# Nanobody substitutions against the CMT3 BAH domain

The starting design was a nanobody (VHH) modelled against the BAH domain of Arabidopsis thaliana DNA (cytosine-5)-methyltransferase CMT3.

Target sequence: QIYELNDDAYVQSGEGKDPFICKIIEMFEGANGKLYFTARWFYRPSDTVMKEFEILIKKKRVFFSEIQDTNELGLLEKKLNILMIPLNENTKETIPATENCDFFCDMNYFLPYDTFEAIQ

Starting nanobody: ELQLVESGGGLVQAGGSLTVSCAASGRTSGISLMGWSRQAPGKERELVAGIFTNGLPLYADSVKGRFTISRDNAKNTLYLQMNSLKPEDTAMYYCAAVMVTSRTRHGPDYYLYWGQGTQVTVSG

Modelled complex:
């Protein structure tokens, strides 16, 4: 499968574990000839302070972070469709139809502060 | 030594309203999240409501539209306004708080604290 900048994707996390979720923000070849990408991570509710309240959160919701790191390209597993939803009066109570997406994201999660902000 | 003390419980007629509150005291500086659960006799504890740090509320389907969660950060106090109460809402209501202890790129480590609860009884 061919990956491109700004694709959303699963990243291998280990046997028996849910894969990581990212946006691909950079792709490059290292001096050793290996291919790499820079991931900017999405977090599941279970990866945040909201873990204990996860049952109250819609299943496909994820949060976008500022956390980035470099990974070998071979760890990419599958492209995802993540619907980015700016919060406003139209989306506040009613989440747009999410049947055709893998996840949706309406908030940034700032890990150092454990805070949530609406995306723009 | 975070302490959570619920209050405001009592007996109310079906269709009535009641507000319960939870005061946090002690080491409150690490609290990132608060919420409510409840437990009826002979039943498992269930989450009722929570609130994101930006103020966005979350509700269980069974209380949505009837209950309102809010937080006064200056007082470290959490509220649950309960309207249109039903006999099925009869339970011990517990305040919860999440105290973050460390942060990693894989998420926070934290402790979950509960209060001792306040009884809400809905009759009729």
């Amino acid at each position: 499968q061919i990956y491109e900048l700004n694709d959303d994707a699963y990243v291998q996390s280990g046997e028996g574990k849910d894969p990581f979720i990212c946006k691909i923000i950079e792709m490059f070849e290292g001096a050793n000839g290996k291919l790499y990408f820079t991931a900017r991570w999405f977090y599941r509710p279970s990866d945040t302070v909201m873990k204990e309240f996860e049952i109250l959160i819609k299943k496909k919701r994820v949060f976008f972070s500022e956390i980035q790191d470099t990974n070998e390209l071979g760890l990419l597993e599958k492209k995802l469709n993540i619907l980015m939803i700016p919060l406003n009066e139209n989306t506040k109570e009613t989440i747009p139809a999410t049947e055709n997406c893998d996840f949706f994201c309406d908030m940034n999660y700032f890990l150092p502060y454990d805070t949530f902000e609406a995306i723009q | 030594e975070l302490q959570l003390v619920e209050s405001g419980g009592g007996l109310v007629q079906a269709g009535g309203s009641l507000t319960v509150s939870c005061a946090a005291s002690g080491r409150t500086s690490g609290i990132s999240l608060m919420g409510w659960s409840r437990q009826a006799p002979g039943k498992e504890r269930e989450l009722v409501a929570g609130i994101f740090t930006n103020g966005l509320p979350l509700y269980a389907d069974s209380v949505k539209g009837r209950f309102t969660i809010s937080r006064d950060n200056a007082k470290n106090t959490l509220y649950l306004q309960m309207n249109s109460l039903k006999p099925e809402d009869t339970a011990m209501y517990y305040c919860a708080a999440v105290m973050v202890t460390s942060r990693t790129r894989h998420g926070p480590d934290y402790y979950l604290y509960w209060g001792q609860g306040t009884q809400v009884t809905v009759s009729g």

Its L33 (CDR1), L47 (framework) and F52, L56 and L58 (CDR2) covered a hydrophobic target patch that included M50, F53, L56, F63, M107 and F116. CDR3 lay along target loops, with R103 forming a salt bridge to target D114. Numbering is sequential along each chain and follows no antibody scheme.

The structures were predicted and every binding outcome was inferred from them, without any measurement. Each mutant was compared with the parent sequence, meaning the best design up to that point.

## F52V+R103Y

Binder F52 rested against target M50, F63, M107 and F116, while R103 paired with target D114 and hydrogen-bonded to the L111 and P112 backbone. The mutant scored level with the parent sequence and was not kept. V52 reached only target M50 and F116, and Y103 hydrogen-bonded to target D114 and the L111 backbone. New contacts from binder S32 may have offset the losses.

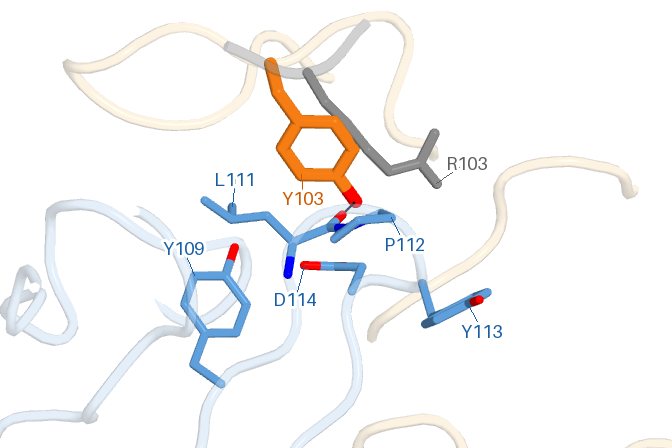
R103Y beside target L111, P112 and D114, with the old side chain gray, the new one orange and target residues blue. Here and below, any dashes link polar atoms that lie close in one sampled model; the text follows the consensus of the predictions, so the two can differ.

## N54Y+L58Y+V98W

Binder N54 touched target F116, L58 lay against target L56 and I57, and V98 in CDR3 grazed target V49. The predicted effect was strongly negative. The pose shifted, leaving Y54 on target F116, Y58 on target M50, F53 and L56, and W98 on target V49. The added bulk probably displaced the nanobody, though no single substitution could be blamed.

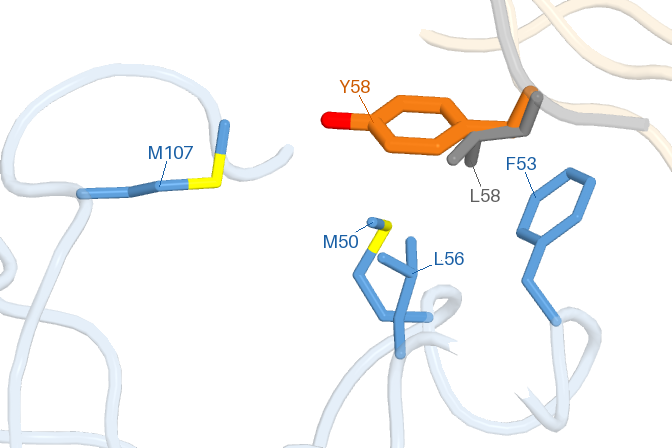
L58Y near target M50, F53 and L56, with the old binder overlaid on the new pose.

## P108R

P108 in CDR3 sat against target T48 and V49. Arginine here was predicted to impair binding. It reached instead to target L111 and formed a salt bridge with D114, while binder R105 lost its hydrogen bond to target Y43. Another charge beside an aspartate already paired with binder R103 may not have repaid the lost contacts.

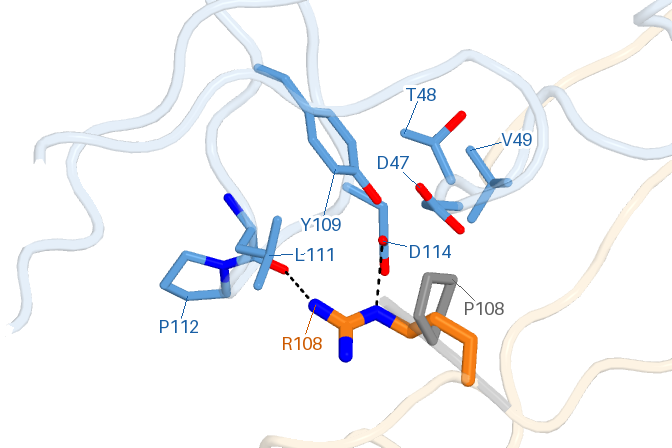
P108R among target T48, V49, L111 and D114.

## N54D+Y111E

Binder N54 in CDR2 contacted target F116, whereas Y111 in CDR3 had no consistent partner. This mutant scored below the parent sequence. D54 hydrogen-bonded to the target F116 backbone and E111 stayed unengaged, but binder L33 lost target M50, and F52 lost target F63 and M107. Poorer coverage of the hydrophobic patch was a plausible cause.

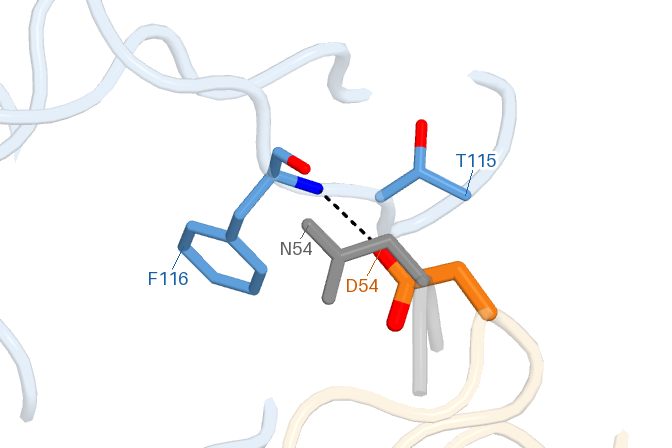
N54D beside target T115 and F116, with the old binder overlaid on the new pose.

## F52A+Y110T

The binder's F52 ring spanned target M50, F63, M107 and F116, and Y110 in CDR3 lay along target K51 and E52, hydrogen-bonding to the latter. The pair was predicted to improve binding slightly, and the mutant became the parent sequence. A52 retained only target F116, T110 touched target V49 and K51, and binder N54 took over from T53 in bonding to the F116 backbone. Smaller side chains may have let the loops settle differently.

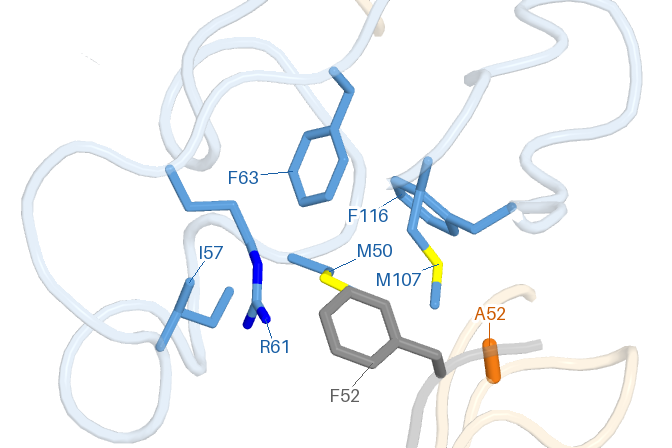
F52A facing target M50, F63, M107 and F116.

## N54F+P108R

Binder N54 now touched target T115 and bonded to the F116 backbone, while P108 remained on target T48 and V49. The predicted effect was neutral, so the parent sequence stood. F54 kept the T115 contact without the hydrogen bond. R108 again paired with target D114, this time also holding T48 and bonding to K51. Gains and losses seemingly cancelled.

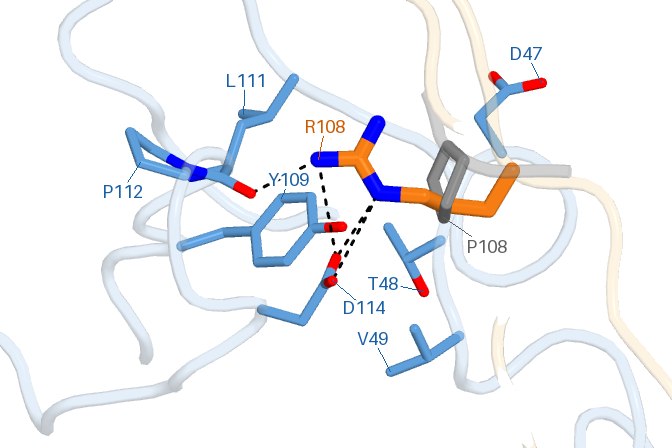
P108R with target T48, V49, L111 and D114.

## P108V

Binder P108, on target T48 and V49, was the only residue replaced. The mutant scored above the parent sequence and took its place. V108 preserved both contacts and added a backbone-to-backbone hydrogen bond with target D47, while binder T110 gained a bond to target E52. Valine is compact and nonpolar like proline but has a backbone NH and more freedom, which likely suited this target loop.

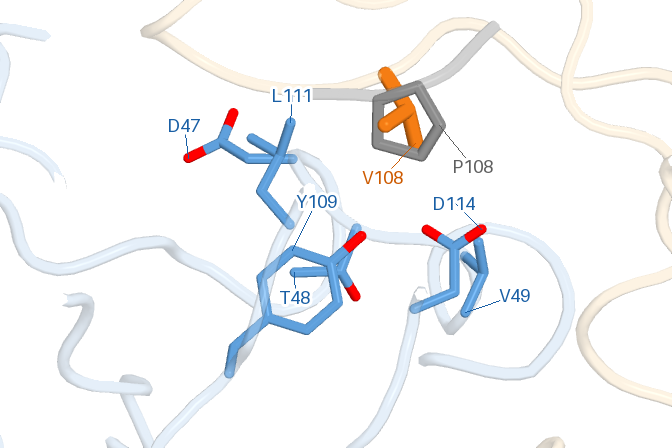
P108V next to target D47, T48 and V49.

## L58V+R103K

Binder L58 contacted target M50, L56 and I57, and R103 engaged target L111 and D114. The predicted effect was slightly positive, and both substitutions were carried forward. V58 held the same partners with less bulk. K103 kept the salt bridge and bonded to the backbone of target P112 as well as L111, and binder D109 paired with target K51. These polar additions could explain the small gain.

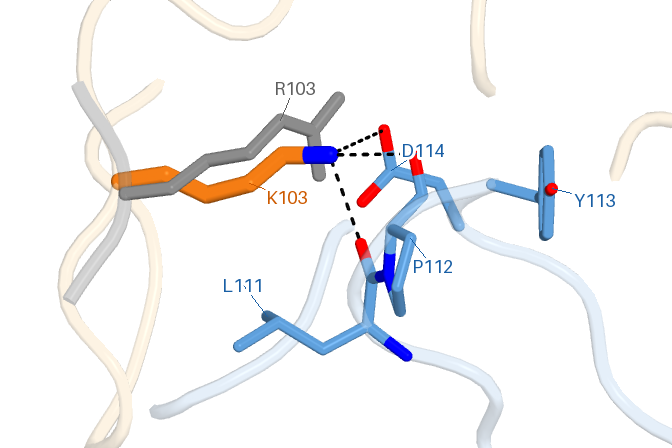
R103K beside target L111, P112 and D114.

## S32K+K103N+T110N

S32 in CDR1 touched target V49 and D114, binder K103 paired with that aspartate, and T110 bonded to target E52. Together the substitutions were predicted to impair binding. N103 offered hydrogen bonds but no charge, K32 took up the salt bridge, and N110 retained target E52. Binder N54 lost target T115 and F116. Relocating the charge may have been a poor exchange, although its effect was not isolated.

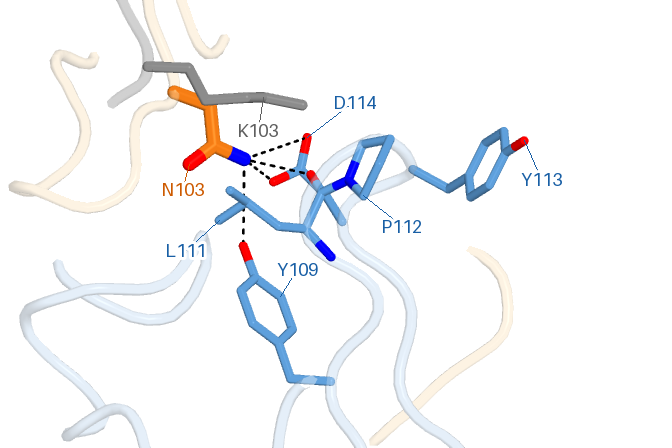
K103N among target Y109, L111 and D114.

## G35L+V58Y

G35 in CDR1 lay just within reach of target F53, and binder V58 rested on target M50, L56 and I57. The mutant scored far below the parent sequence. Both new side chains pressed on target F53, which binder L47 lost, and A52 came away from target F116. Crowding around F53 was a likely cause, consistent with the earlier mutant containing Y58.

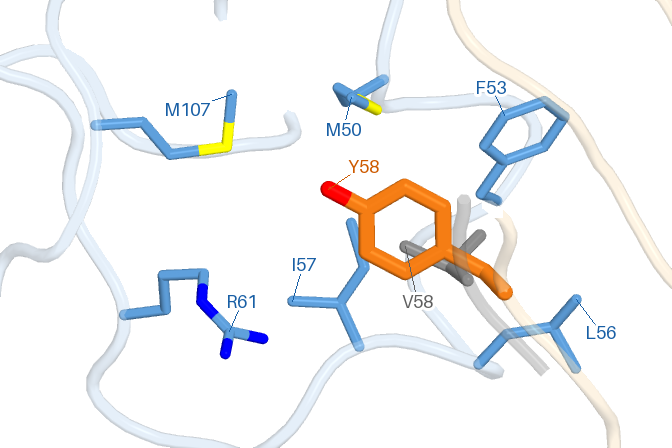
V58Y against target M50, F53, L56 and I57.

## H106F+V108R

In CDR3, H106 touched target F20 and W41, and V108 ran along target D47, T48, V49 and K51. Predicted binding was essentially unchanged, and neither substitution was retained. F106 kept only target F20. R108 gave up target D47 and V49 for L111 and a salt bridge to D114, apparently an even trade overall.

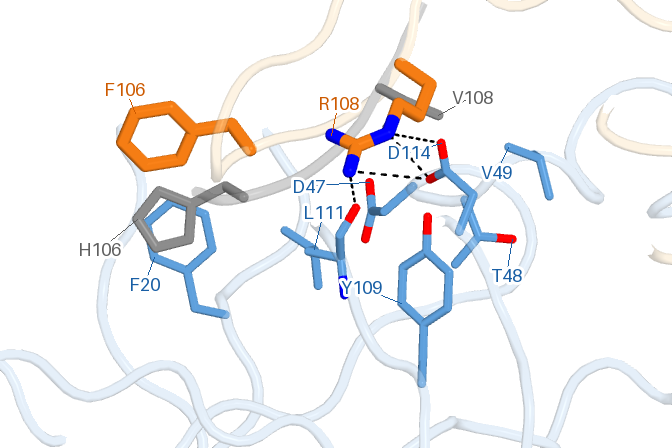
V108R and H106F near target F20, T48, L111 and D114.

## N54Y+T104I+H106E

Binder N54 engaged target T115 and F116, T104 in CDR3 brushed target L111, and H106 lay on target F20 and W41. The predicted effect was negative. Y54 and I104 kept the same partners, while E106 lost target W41. Binder S32, L33 and L56 also shed contacts, so the cost may have been spread across the interface.

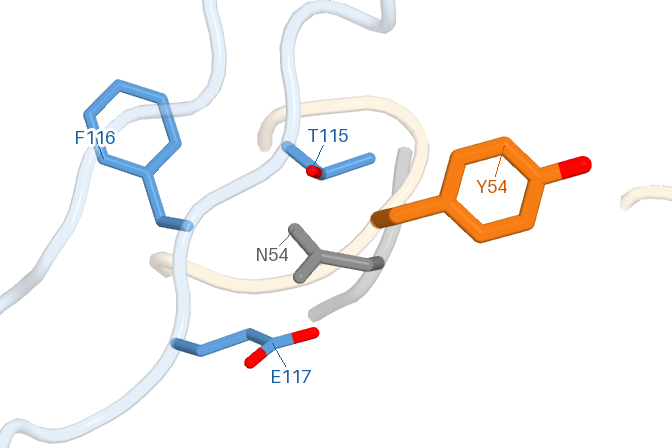
N54Y alongside target T115, F116 and E117.

## L56A

Binder L56 in CDR2 nestled against target M50, M107 and F116. The alanine mutant scored about the same as the parent sequence, which stayed in place. A56 only skimmed target M50 and F116. The contacts did not clearly explain why so little changed.

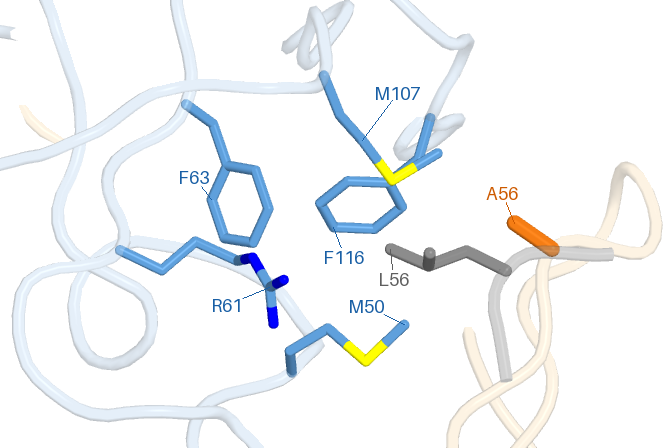
L56A opposite target M50, M107 and F116.

## L56F+P57A+S102G

Binder L56 touched target M50, M107 and F116, while P57 (CDR2) and S102 (CDR3) made no lasting target contact. The combination was predicted to improve binding and was adopted. F56 kept leucine's partners and extended to target R61 and F63, whereas A57 and G102 remained off the interface. The ring probably filled the patch more fully, though altered loop flexibility could also have contributed.

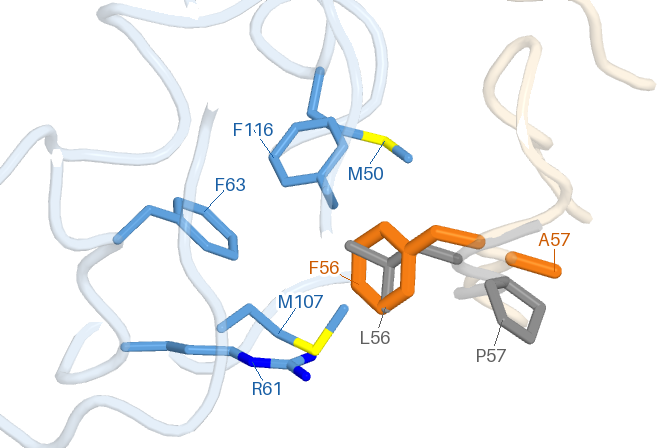
L56F and P57A with target M50, R61, F63, M107 and F116.

## F52A+L56F+P57A+L58V+S102G+R103K+P108V+Y110T

The best design carried these substitutions. It scored far above the starting design, and its interface was predicted with confidence.

Final nanobody: ELQLVESGGGLVQAGGSLTVSCAASGRTSGISLMGWSRQAPGKERELVAGIATNGFAVYADSVKGRFTISRDNAKNTLYLQMNSLKPEDTAMYYCAAVMVTGKTRHGVDTYLYWGQGTQVTVSG

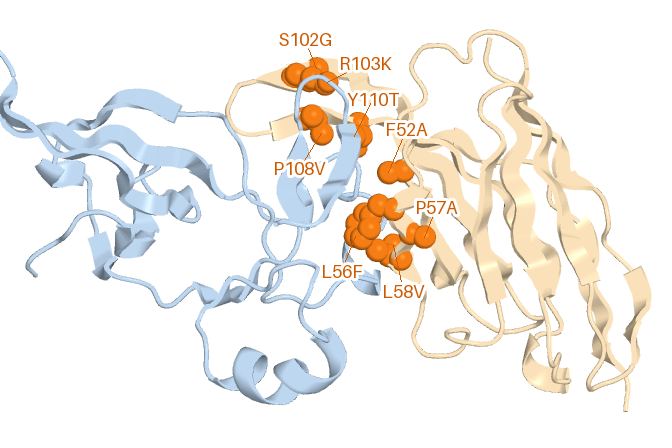
The whole final complex, with the target pale blue, the binder pale orange and side chains that differ from the start as orange spheres.

On the target's hydrophobic patch, the predictions favored nonpolar binder side chains of matched size: an aromatic ring at 56, small residues at 52 and 58, and the unchanged L33 and L47 against target F53. Binder N54 supplied a hydrogen bond to the target F116 backbone, and no mutant that replaced it scored above its parent sequence.

In CDR3 they favored lysine at 103, between target D114 and the L111 and P112 backbone, and a small polar residue at 110 near target E52. Valine at 108, with its backbone bond to target D47, was the only gain traced to a single substitution.

Arginine at binder 108 brought no predicted benefit despite its salt bridge, and the mutants that introduced acidic residues scored below their parent sequences. Above all, the predictions argued against added bulk near target F53, since both large setbacks combined tyrosine at binder 58 with other enlarged side chains.